Mutating a minibinder against a ribonuclease P protein

The starting design was a helical minibinder of 63 residues, set against the ribonuclease P protein component from Cytophagales. Every structure described here was predicted, and every outcome came from scoring those predicted interfaces, with nothing measured.

Target sequence: MKKTFKKAERLHKKKLIEELFSKGSYFYLPPFKVYYSVSSEVETNQMLVSVPKKIFKKAVERNKLKRRTREAYRNHKHLLLNNNKFLIGYIYTAKKLVTYDPIERAVLSSIQKLVRESINE

Starting design: MTKKEIIEELIKEVEENYKRGGEPFKLSGSFAGADVNKPEEFERVKYALLAILEVLEEEEAEQ

A model of the two together, with the target as the first chain:
């Protein structure tokens, strides 16, 4: 099982990003607000991470949080074995830099919650 | 204008309209008909635009 994070798994197309935020549902799992939607237009689950510039003005800090979140997703995404694919947005809402462990716990919990959502669909 | 500059200008316009409590701001695409003066609608539009801007910035940095 590969734990790589491919470009096809990056949520980057404008239309799909707009779909996620306009129609998506959300839940809170600190340090994130997590948006999600089901899409029939993608062949794999896609995710993005957003870290607000207004709170974290240093690019090095924002990139660190993005890398930690993507690493956690990469390590646990194999649990998402659903027929329909998710668009997922991790919005960092904490006002402080957190370490990897709380990020990983939140990402794992988000994936487990999405698995439960896919059973009900 | 570049795609990045268009998005940056739109973010500014949406934020300024929200601060003033202005007329419903017409958007295209998936946000057509959104009332950006409602807090949740404003938040969703802002997150979408900021996410698109972050993608464009990352693509430039990968060049």
């Amino acid at each position: 099982m590969k734990k790589t994070f491919k470009k096809a798994e990056r949520l980057h197309k404008k239309k799909l990003i707009e779909e996620l935020f306009s129609k998506g549902s959300y839940f809170y799992l600190p340090p994130f607000k997590v948006y999600y939607s089901v899409s029939s237009e993608v062949e794999t689950n896609q995710m993005l991470v957003s870290v607000p510039k207004k709170i974290f003005k240093k690019a090095v800090e924002r990139n660190k949080l993005k890398r930690r979140t993507r690493e956690a997703y990469r390590n646990h995404k194999h649990l998402l074995l659903n027929n329909n694919k998710f668009l997922i947005g991790y919005i960092y809402t904490a006002k402080k830099l957190v370490t990897y462990d709380p990020i990983e716990r939140a990402v794992l919990s988000s994936i487990q919650k999405l698995v439960r959502e896919s059973i009900n669909e | 204008m570049t795609k990045k500059e268009i998005i940056e200008e739109l973010i500014k316009e949406v934020e300024e309209n929200y601060k003033r409590g202005g007329e419903p701001f017409k958007l295209s695409g998936s946000f057509a008909g959104a009332d950006v003066n409602k807090p949740e609608e404003f938040e969703r539009v802002k997150y979408a635009l900021l996410a698109i801007l972050e993608v464009l910035e990352e693509e430039e940095a990968e060049q």

The binder's third helix made most of the contacts. Its Arg44, Tyr47, Ala48 and Ala51 covered a hydrophobic patch formed by target Phe21, Tyr35, Leu48 and Ile91. Farther along, binder Glu54, Glu57, Glu58 and Glu62 formed salt bridges with a basic region comprising target Arg10, Lys53, Lys66 and Arg70. From the second helix, binder Ser30 and Phe31 leaned on the target helix bearing Glu18, Phe21 and Ser22. Each candidate was made from, and compared with, the best design so far, called the working design.

1. Alanine 34 to methionine and alanine 51 to serine together gave a predicted gain. In a binder loop, Met34 reached target Ser22, where alanine had made no lasting contact. In the third helix, Ser51 rested on target Leu48 as alanine had, and binder Glu54 gained a hydrogen bond to the backbone of target Val51. Either mutation could have been responsible, and both entered the working design.

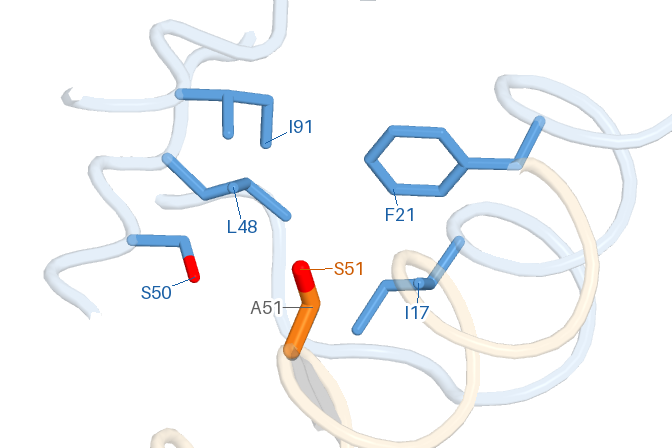
Alanine 51 to serine near target Phe21, Leu48 and Ser50, with the old side chain gray, the new one orange and target residues blue. Each close-up shows one of several predicted models, with close polar atoms joined by dashes; only those that persist from model to model count as bonds in the text.

2. The candidate combining phenylalanine 31 to glutamine, glutamate 40 to methionine and valine 55 to tyrosine was far inferior by the score. Gln31 lost the ring's contacts with target Glu18, Phe21 and Ser22, and Met40 lost a glancing contact with target Tyr26. Tyr55 stayed against target His12 and also reached Arg10, while the binder as a whole shifted. Lost packing or added bulk may have moved it, and none of the mutations was kept.

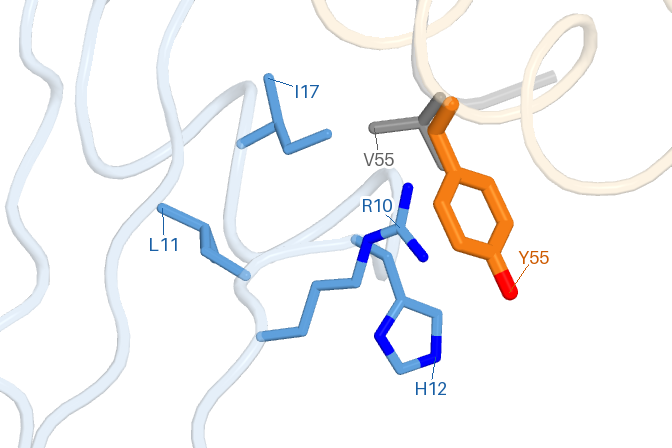
Valine 55 to tyrosine beside target Arg10, Leu11, His12 and Ile17.

3. Glutamate 40 to threonine, isoleucine 52 to leucine and glutamate 54 to aspartate, all in the third helix, were computed to be unfavorable. Thr40 no longer grazed target Tyr26, while Leu52 preserved the contacts with target Lys14 and Ile17. Asp54 retained the hydrogen bond to target Ser50 and the salt bridge to Lys66, but lost the packing against Ser50 and the bond to the Val51 backbone. Aspartate's shorter reach was a plausible cause.

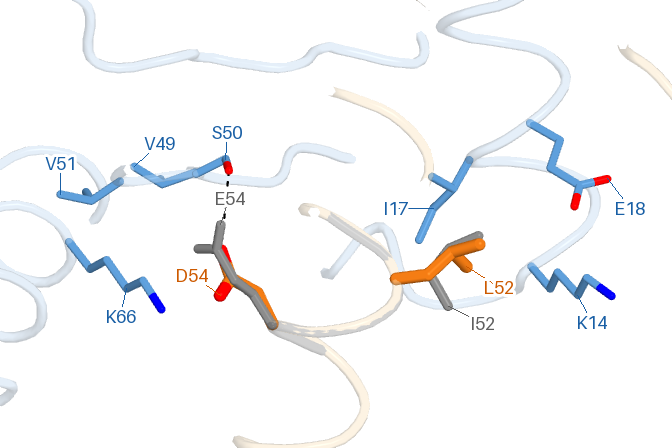
Glutamate 54 to aspartate and isoleucine 52 to leucine, with target Lys14, Ile17, Ser50, Val51 and Lys66.

4. Serine 51 to methionine brought a large predicted loss. Serine had touched only target Leu48, whereas methionine also met Phe21, Ser50, Gly89 and Ile91. However, binder Glu54 lost its hydrogen bonds to target Ser50 and Val51, and binder Glu58 lost its salt bridge to target Lys66. The larger side chain probably wedged the helix away from these polar partners.

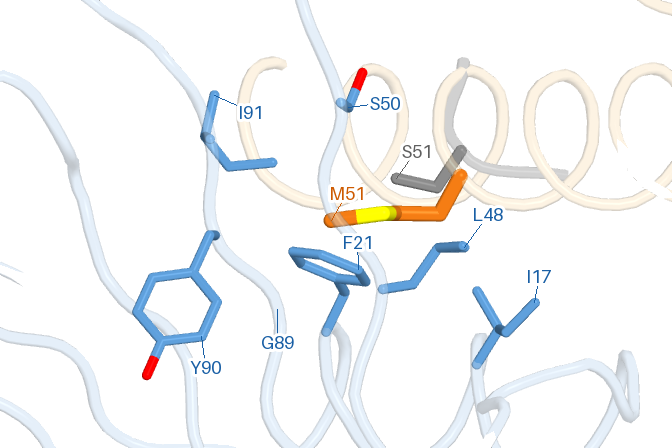
Serine 51 to methionine among target Phe21, Leu48, Ser50, Gly89 and Ile91.

5. With phenylalanine 31 to leucine, the candidate was more likely to bind, by the model. Leucine kept the contact with target Glu18 but gave up Phe21 and Ser22, and the backbone of binder Ser30 gained a hydrogen bond to target Glu18. A smaller hydrophobic side chain may have let the second helix settle more comfortably. Leu31 joined the working design.

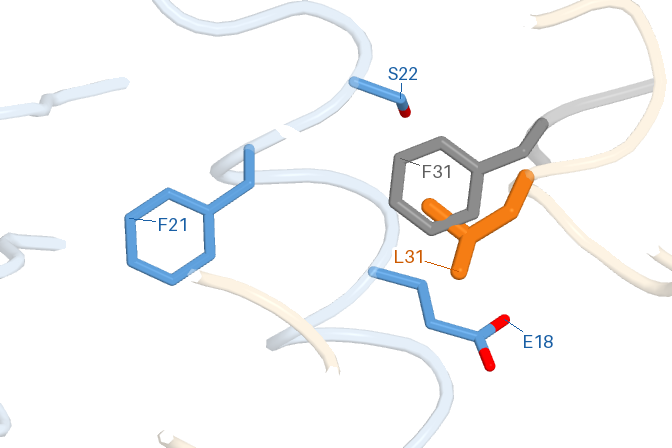
Phenylalanine 31 to leucine beside target Glu18, Phe21 and Ser22.

6. Lysine 46 to tyrosine was computed to be strongly unfavorable. This third-helix lysine had no stable partner on the target, and tyrosine only brushed target Lys54. Elsewhere, the hydrogen bond from the backbone of binder Ser30 to target Glu18 disappeared. The ring seemed to offer little, though the contacts did not fully explain so large an effect.

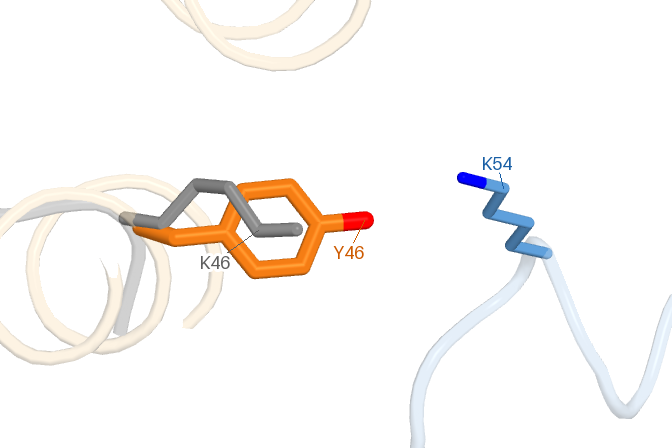
Lysine 46 to tyrosine near target Lys54.

7. Lysine 3 to arginine, glycine 21 to arginine and lysine 46 to tyrosine made a candidate that was inferior by the score. Both first-helix positions remained clear of the target, and Tyr46 grazed target Pro52 and Lys54. Binder Leu50 gained packing against target Ser50 and Pro52, and binder Ser51 formed a hydrogen bond to target Ser50. These additions may have softened the loss seen with Tyr46 alone, but the working design stood.

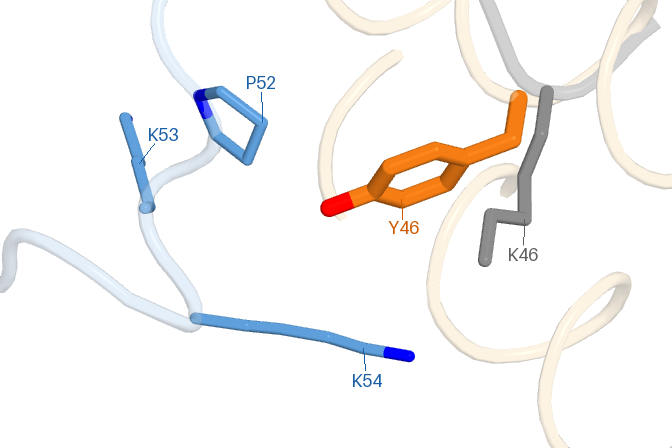
Lysine 46 to tyrosine with target Pro52, Lys53 and Lys54.

8. Pairing tyrosine 47 to methionine with alanine 48 to phenylalanine left the candidate much less likely to bind, by the model. Met47 held target Phe21 and Ile91 but lost Tyr35. Phe48 extended beyond alanine's contact with target Phe21 to Lys14, Ile17 and Glu18. Binder Leu31 replaced Met34 against target Ser22, binder Ser51 left target Leu48, and binder Glu54 lost its hydrogen bond to target Ser50. Reshaping the center apparently disturbed the fit on both sides.

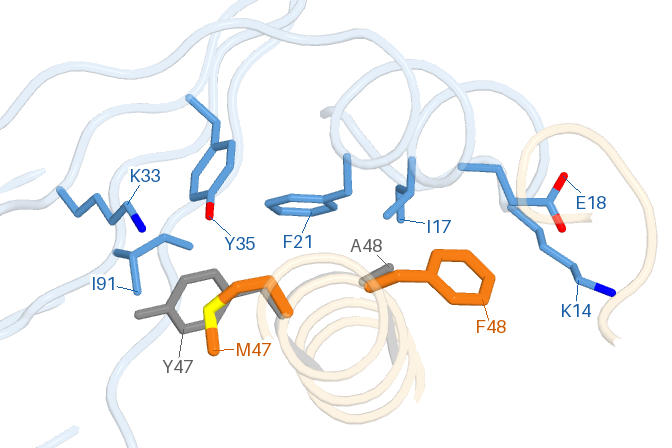
Tyrosine 47 to methionine and alanine 48 to phenylalanine, with target Ile17, Phe21, Tyr35 and Ile91.

9. Serine 30 to arginine with methionine 34 to threonine produced a predicted loss. Arg30 preserved serine's interactions with target Glu18, and added packing against target Lys15 and salt bridges to target Glu19 and Glu41. The shorter Thr34 no longer reached target Ser22. That loop contact may have mattered more than the new charge pairs, although neither mutation was tested alone.

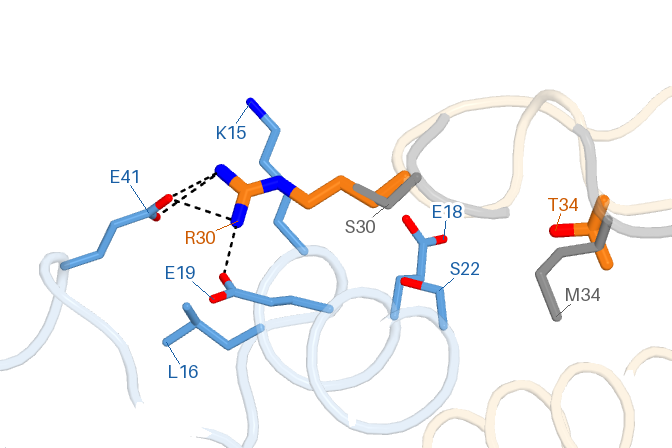
Serine 30 to arginine and methionine 34 to threonine, with target Lys15, Glu18, Glu19, Ser22 and Glu41.

10. Glycine 29 to serine, in the second helix, proved far inferior by the score. Glycine had only skimmed target Glu18. Serine formed a hydrogen bond to it, and binder Ile52 also came against it. These added contacts did not explain the result.

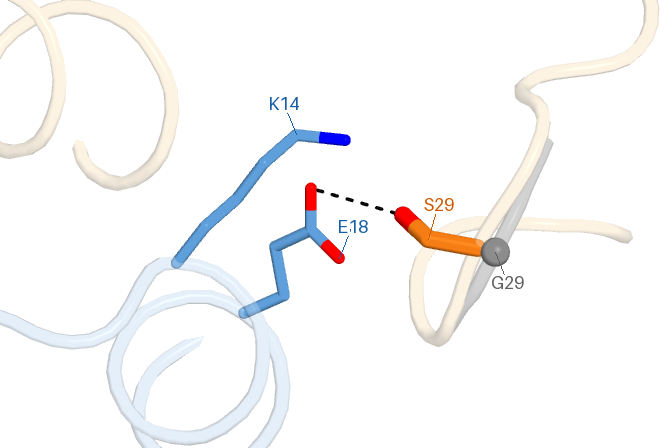
Glycine 29 to serine near target Lys14 and Glu18.

11. Lysine 3 to arginine on its own left the score essentially unchanged. Neither side chain engaged the target from this first-helix position, and both carried a positive charge. The working design retained lysine.

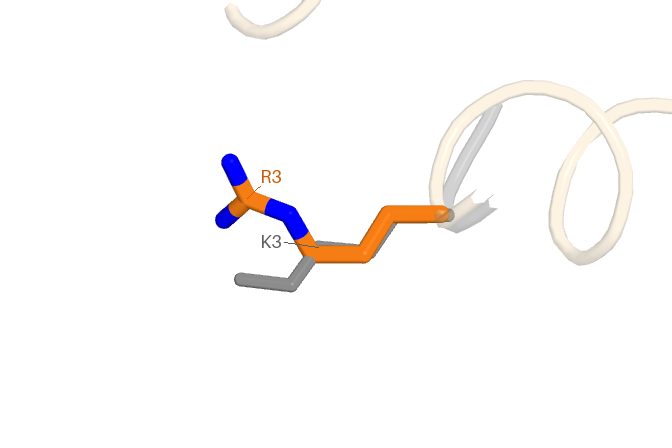
Lysine 3 to arginine, with no target residue close enough to be drawn.

12. Together, glycine 29 to serine, glutamate 41 to alanine and lysine 46 to tyrosine were computed to be highly unfavorable. Ser29 lost glycine's faint contact with target Glu18, binder position 41 stayed out of the interface, and Tyr46 lightly touched target Lys54. Binder Leu50 and Ser51 gained the same contacts as in candidate 7, while binder Ser30 lost its backbone hydrogen bond to target Glu18. Ser29 and Tyr46 had each been costly alone, so either could have contributed.

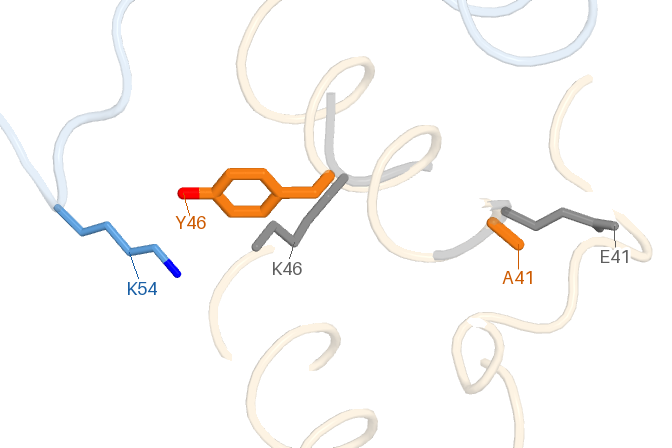
Lysine 46 to tyrosine and glutamate 41 to alanine, with target Lys54.

13. After isoleucine 52 to glutamine and glutamate 59 to leucine, the candidate was far less likely to bind, by the model. Ile52 had lain against target Lys14 and Ile17, and Glu59 had paired with target Arg10. The candidate could not be placed reliably, so its contacts were unknown. Removing both a hydrophobic side chain and a complementary charge from the third helix was a possible cause.

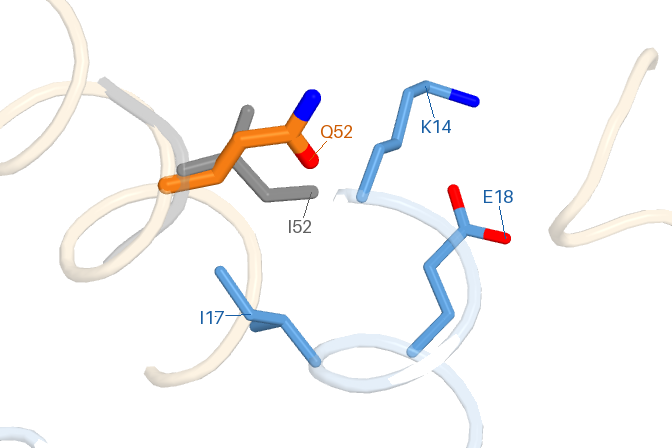
Isoleucine 52 to glutamine, with the candidate laid onto the earlier pose beside target Lys14, Ile17 and Glu18.

14. Glutamate 54 to threonine, glutamate 58 to glutamine and glutamate 62 to tyrosine led to a steep predicted loss. Thr54 gave up the hydrogen bonds to target Ser50 and Val51 and the salt bridge to Lys66, leaving only marginal contacts. Gln58 merely brushed target Lys66 and Arg70, and Tyr62 lost target Arg10. Neutral side chains apparently could not replace the acids facing this basic region.

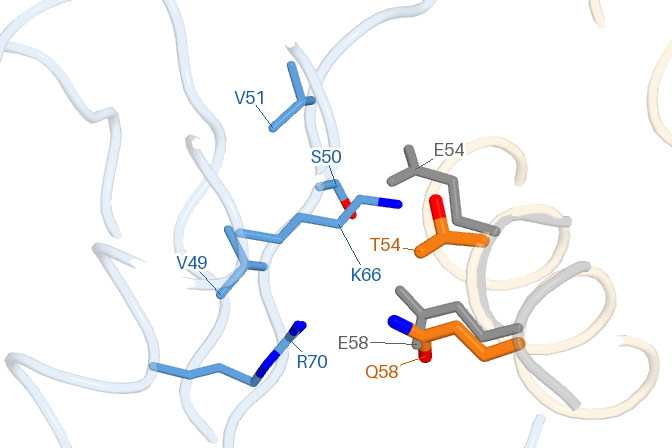
Glutamate 54 to threonine and glutamate 58 to glutamine, with target Ser50, Val51, Lys66 and Arg70.

15. A candidate carrying glutamate 15 to phenylalanine, alanine 48 to glutamate and glutamate 57 to serine was greatly inferior by the score. No dependable placement emerged for it. Glu15 and Glu57 had formed salt bridges with target Lys54 and Lys53, respectively, and Ala48 had sat against target Phe21. Losing those pairs or pressing a charge against the aromatic ring could each have been damaging.

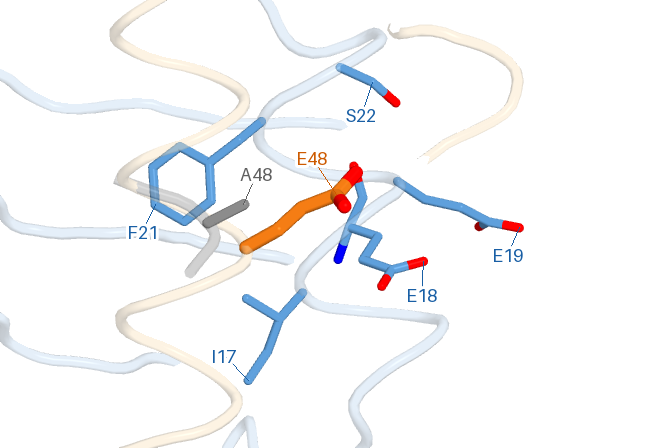
Alanine 48 to glutamate, with the candidate laid onto the earlier pose near target Ile17, Glu18 and Phe21.

16. Asparagine 17 to arginine, glycine 21 to arginine and glycine 29 to serine were computed to be favorable. Arg17 came near the like charge of target Lys53, where asparagine had made no contact, and neither Arg21 nor Ser29 held the target steadily. Instead, binder Phe25 settled against target Lys14, and the backbones of binder Lys26 and Ser28 formed hydrogen bonds to target Lys14 and Glu18, respectively. Binder Ser30 released target Glu18, and binder Ile52 released target Lys14. The new loop contacts may explain the gain, and since Ser29 alone had been costly, one or both arginines probably altered its effect. All three mutations entered the working design.

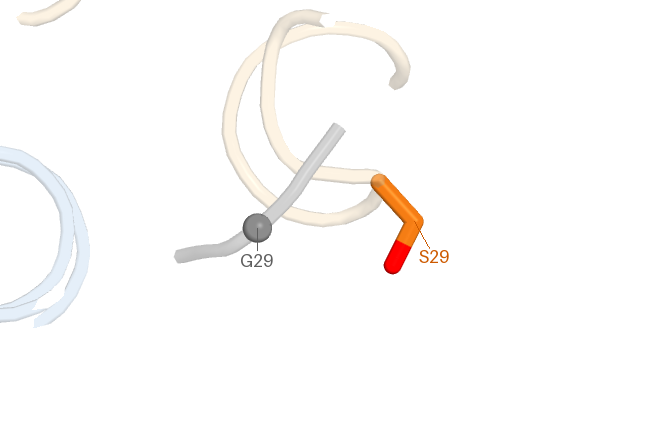
Glycine 29 to serine, with the old binder laid onto the new pose and no target residue close enough to be drawn.

17. Glutamate 54 to lysine made the candidate much less likely to bind, by the model. Lysine kept none of glutamate's interactions with target Ser50, Val51 and Lys66. The binder shifted, separating its Ser51 from target Leu48 and breaking the salt bridges from its Glu57 and Glu58 to target Lys53 and Lys66. Repulsion from the basic surface probably compounded the loss of hydrogen bonds.

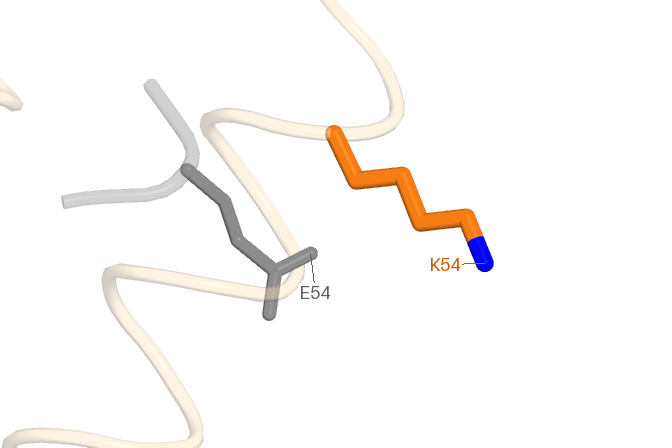
Glutamate 54 to lysine, with the old binder laid onto the new pose and no target residue near enough to show.

18. Combining tyrosine 18 to arginine, methionine 34 to histidine and leucine 50 to asparagine gave a predicted loss. Arg18 grazed target Lys14 as tyrosine had, His34 remained against target Ser22, and Asn50 lost leucine's faint contact with target Ser50. The more polar side chains may have packed less well, but such small contact changes identified no clear cause.

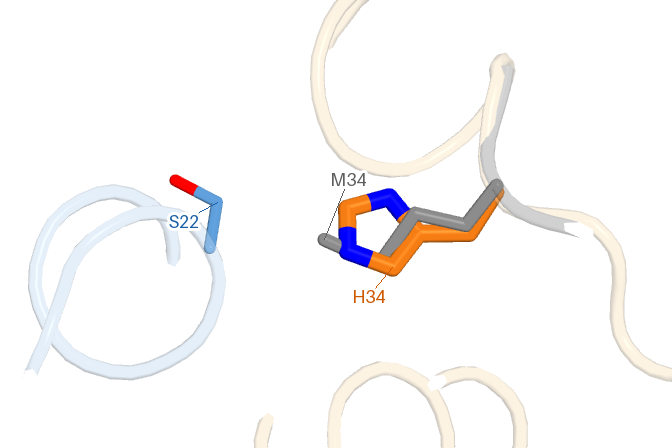
Methionine 34 to histidine beside target Ser22.

The best design overall was candidate 16, which differed from the start by carrying Arg17, Arg21, Ser29, Leu31, Met34 and Ser51. It was far superior to the starting design by the score, and its interface was predicted with confidence.

Final design: MTKKEIIEELIKEVEERYKRRGEPFKLSSSLAGMDVNKPEEFERVKYALLSILEVLEEEEAEQ

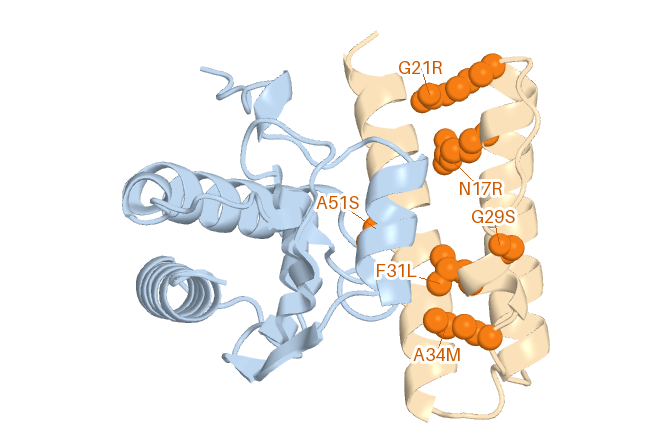
The final complex, with the target pale blue, the binder pale orange and the side chains that differ from the start as orange spheres.

Against this target, the predictions favored a helix with a closely fitted center and an acidic end. At the center, binder Arg44 and Tyr47 covered target Phe21 and Tyr35, with small side chains at binder positions 48 and 51 and hydrophobic Ile52 against target Ile17. At the acidic end, binder Glu54 had the clearest support, offering both the charge for target Lys66 and the reach for Ser50 and the Val51 backbone. Binder Glu57, Glu58 and Glu62 matched the surrounding basic residues, although they were mutated only in combinations.

Beside the target helix, the predictions preferred leucine to phenylalanine at binder position 31. The best design also placed Met34 against target Ser22 and its loop at positions 25 to 28 against target Lys14 and Glu18, features that arose from grouped mutations. The predictions disfavored bulk at binder position 51, tyrosine at 46, positive charge at 54 and serine at 29 without the accompanying arginines. Candidates with a large or charged residue at 48, or a polar one at 31 or 52, also fared poorly, though other mutations were present. Extra contacts were no assurance of a predicted gain, especially when they came at the expense of the hydrogen bonds made by binder Glu54.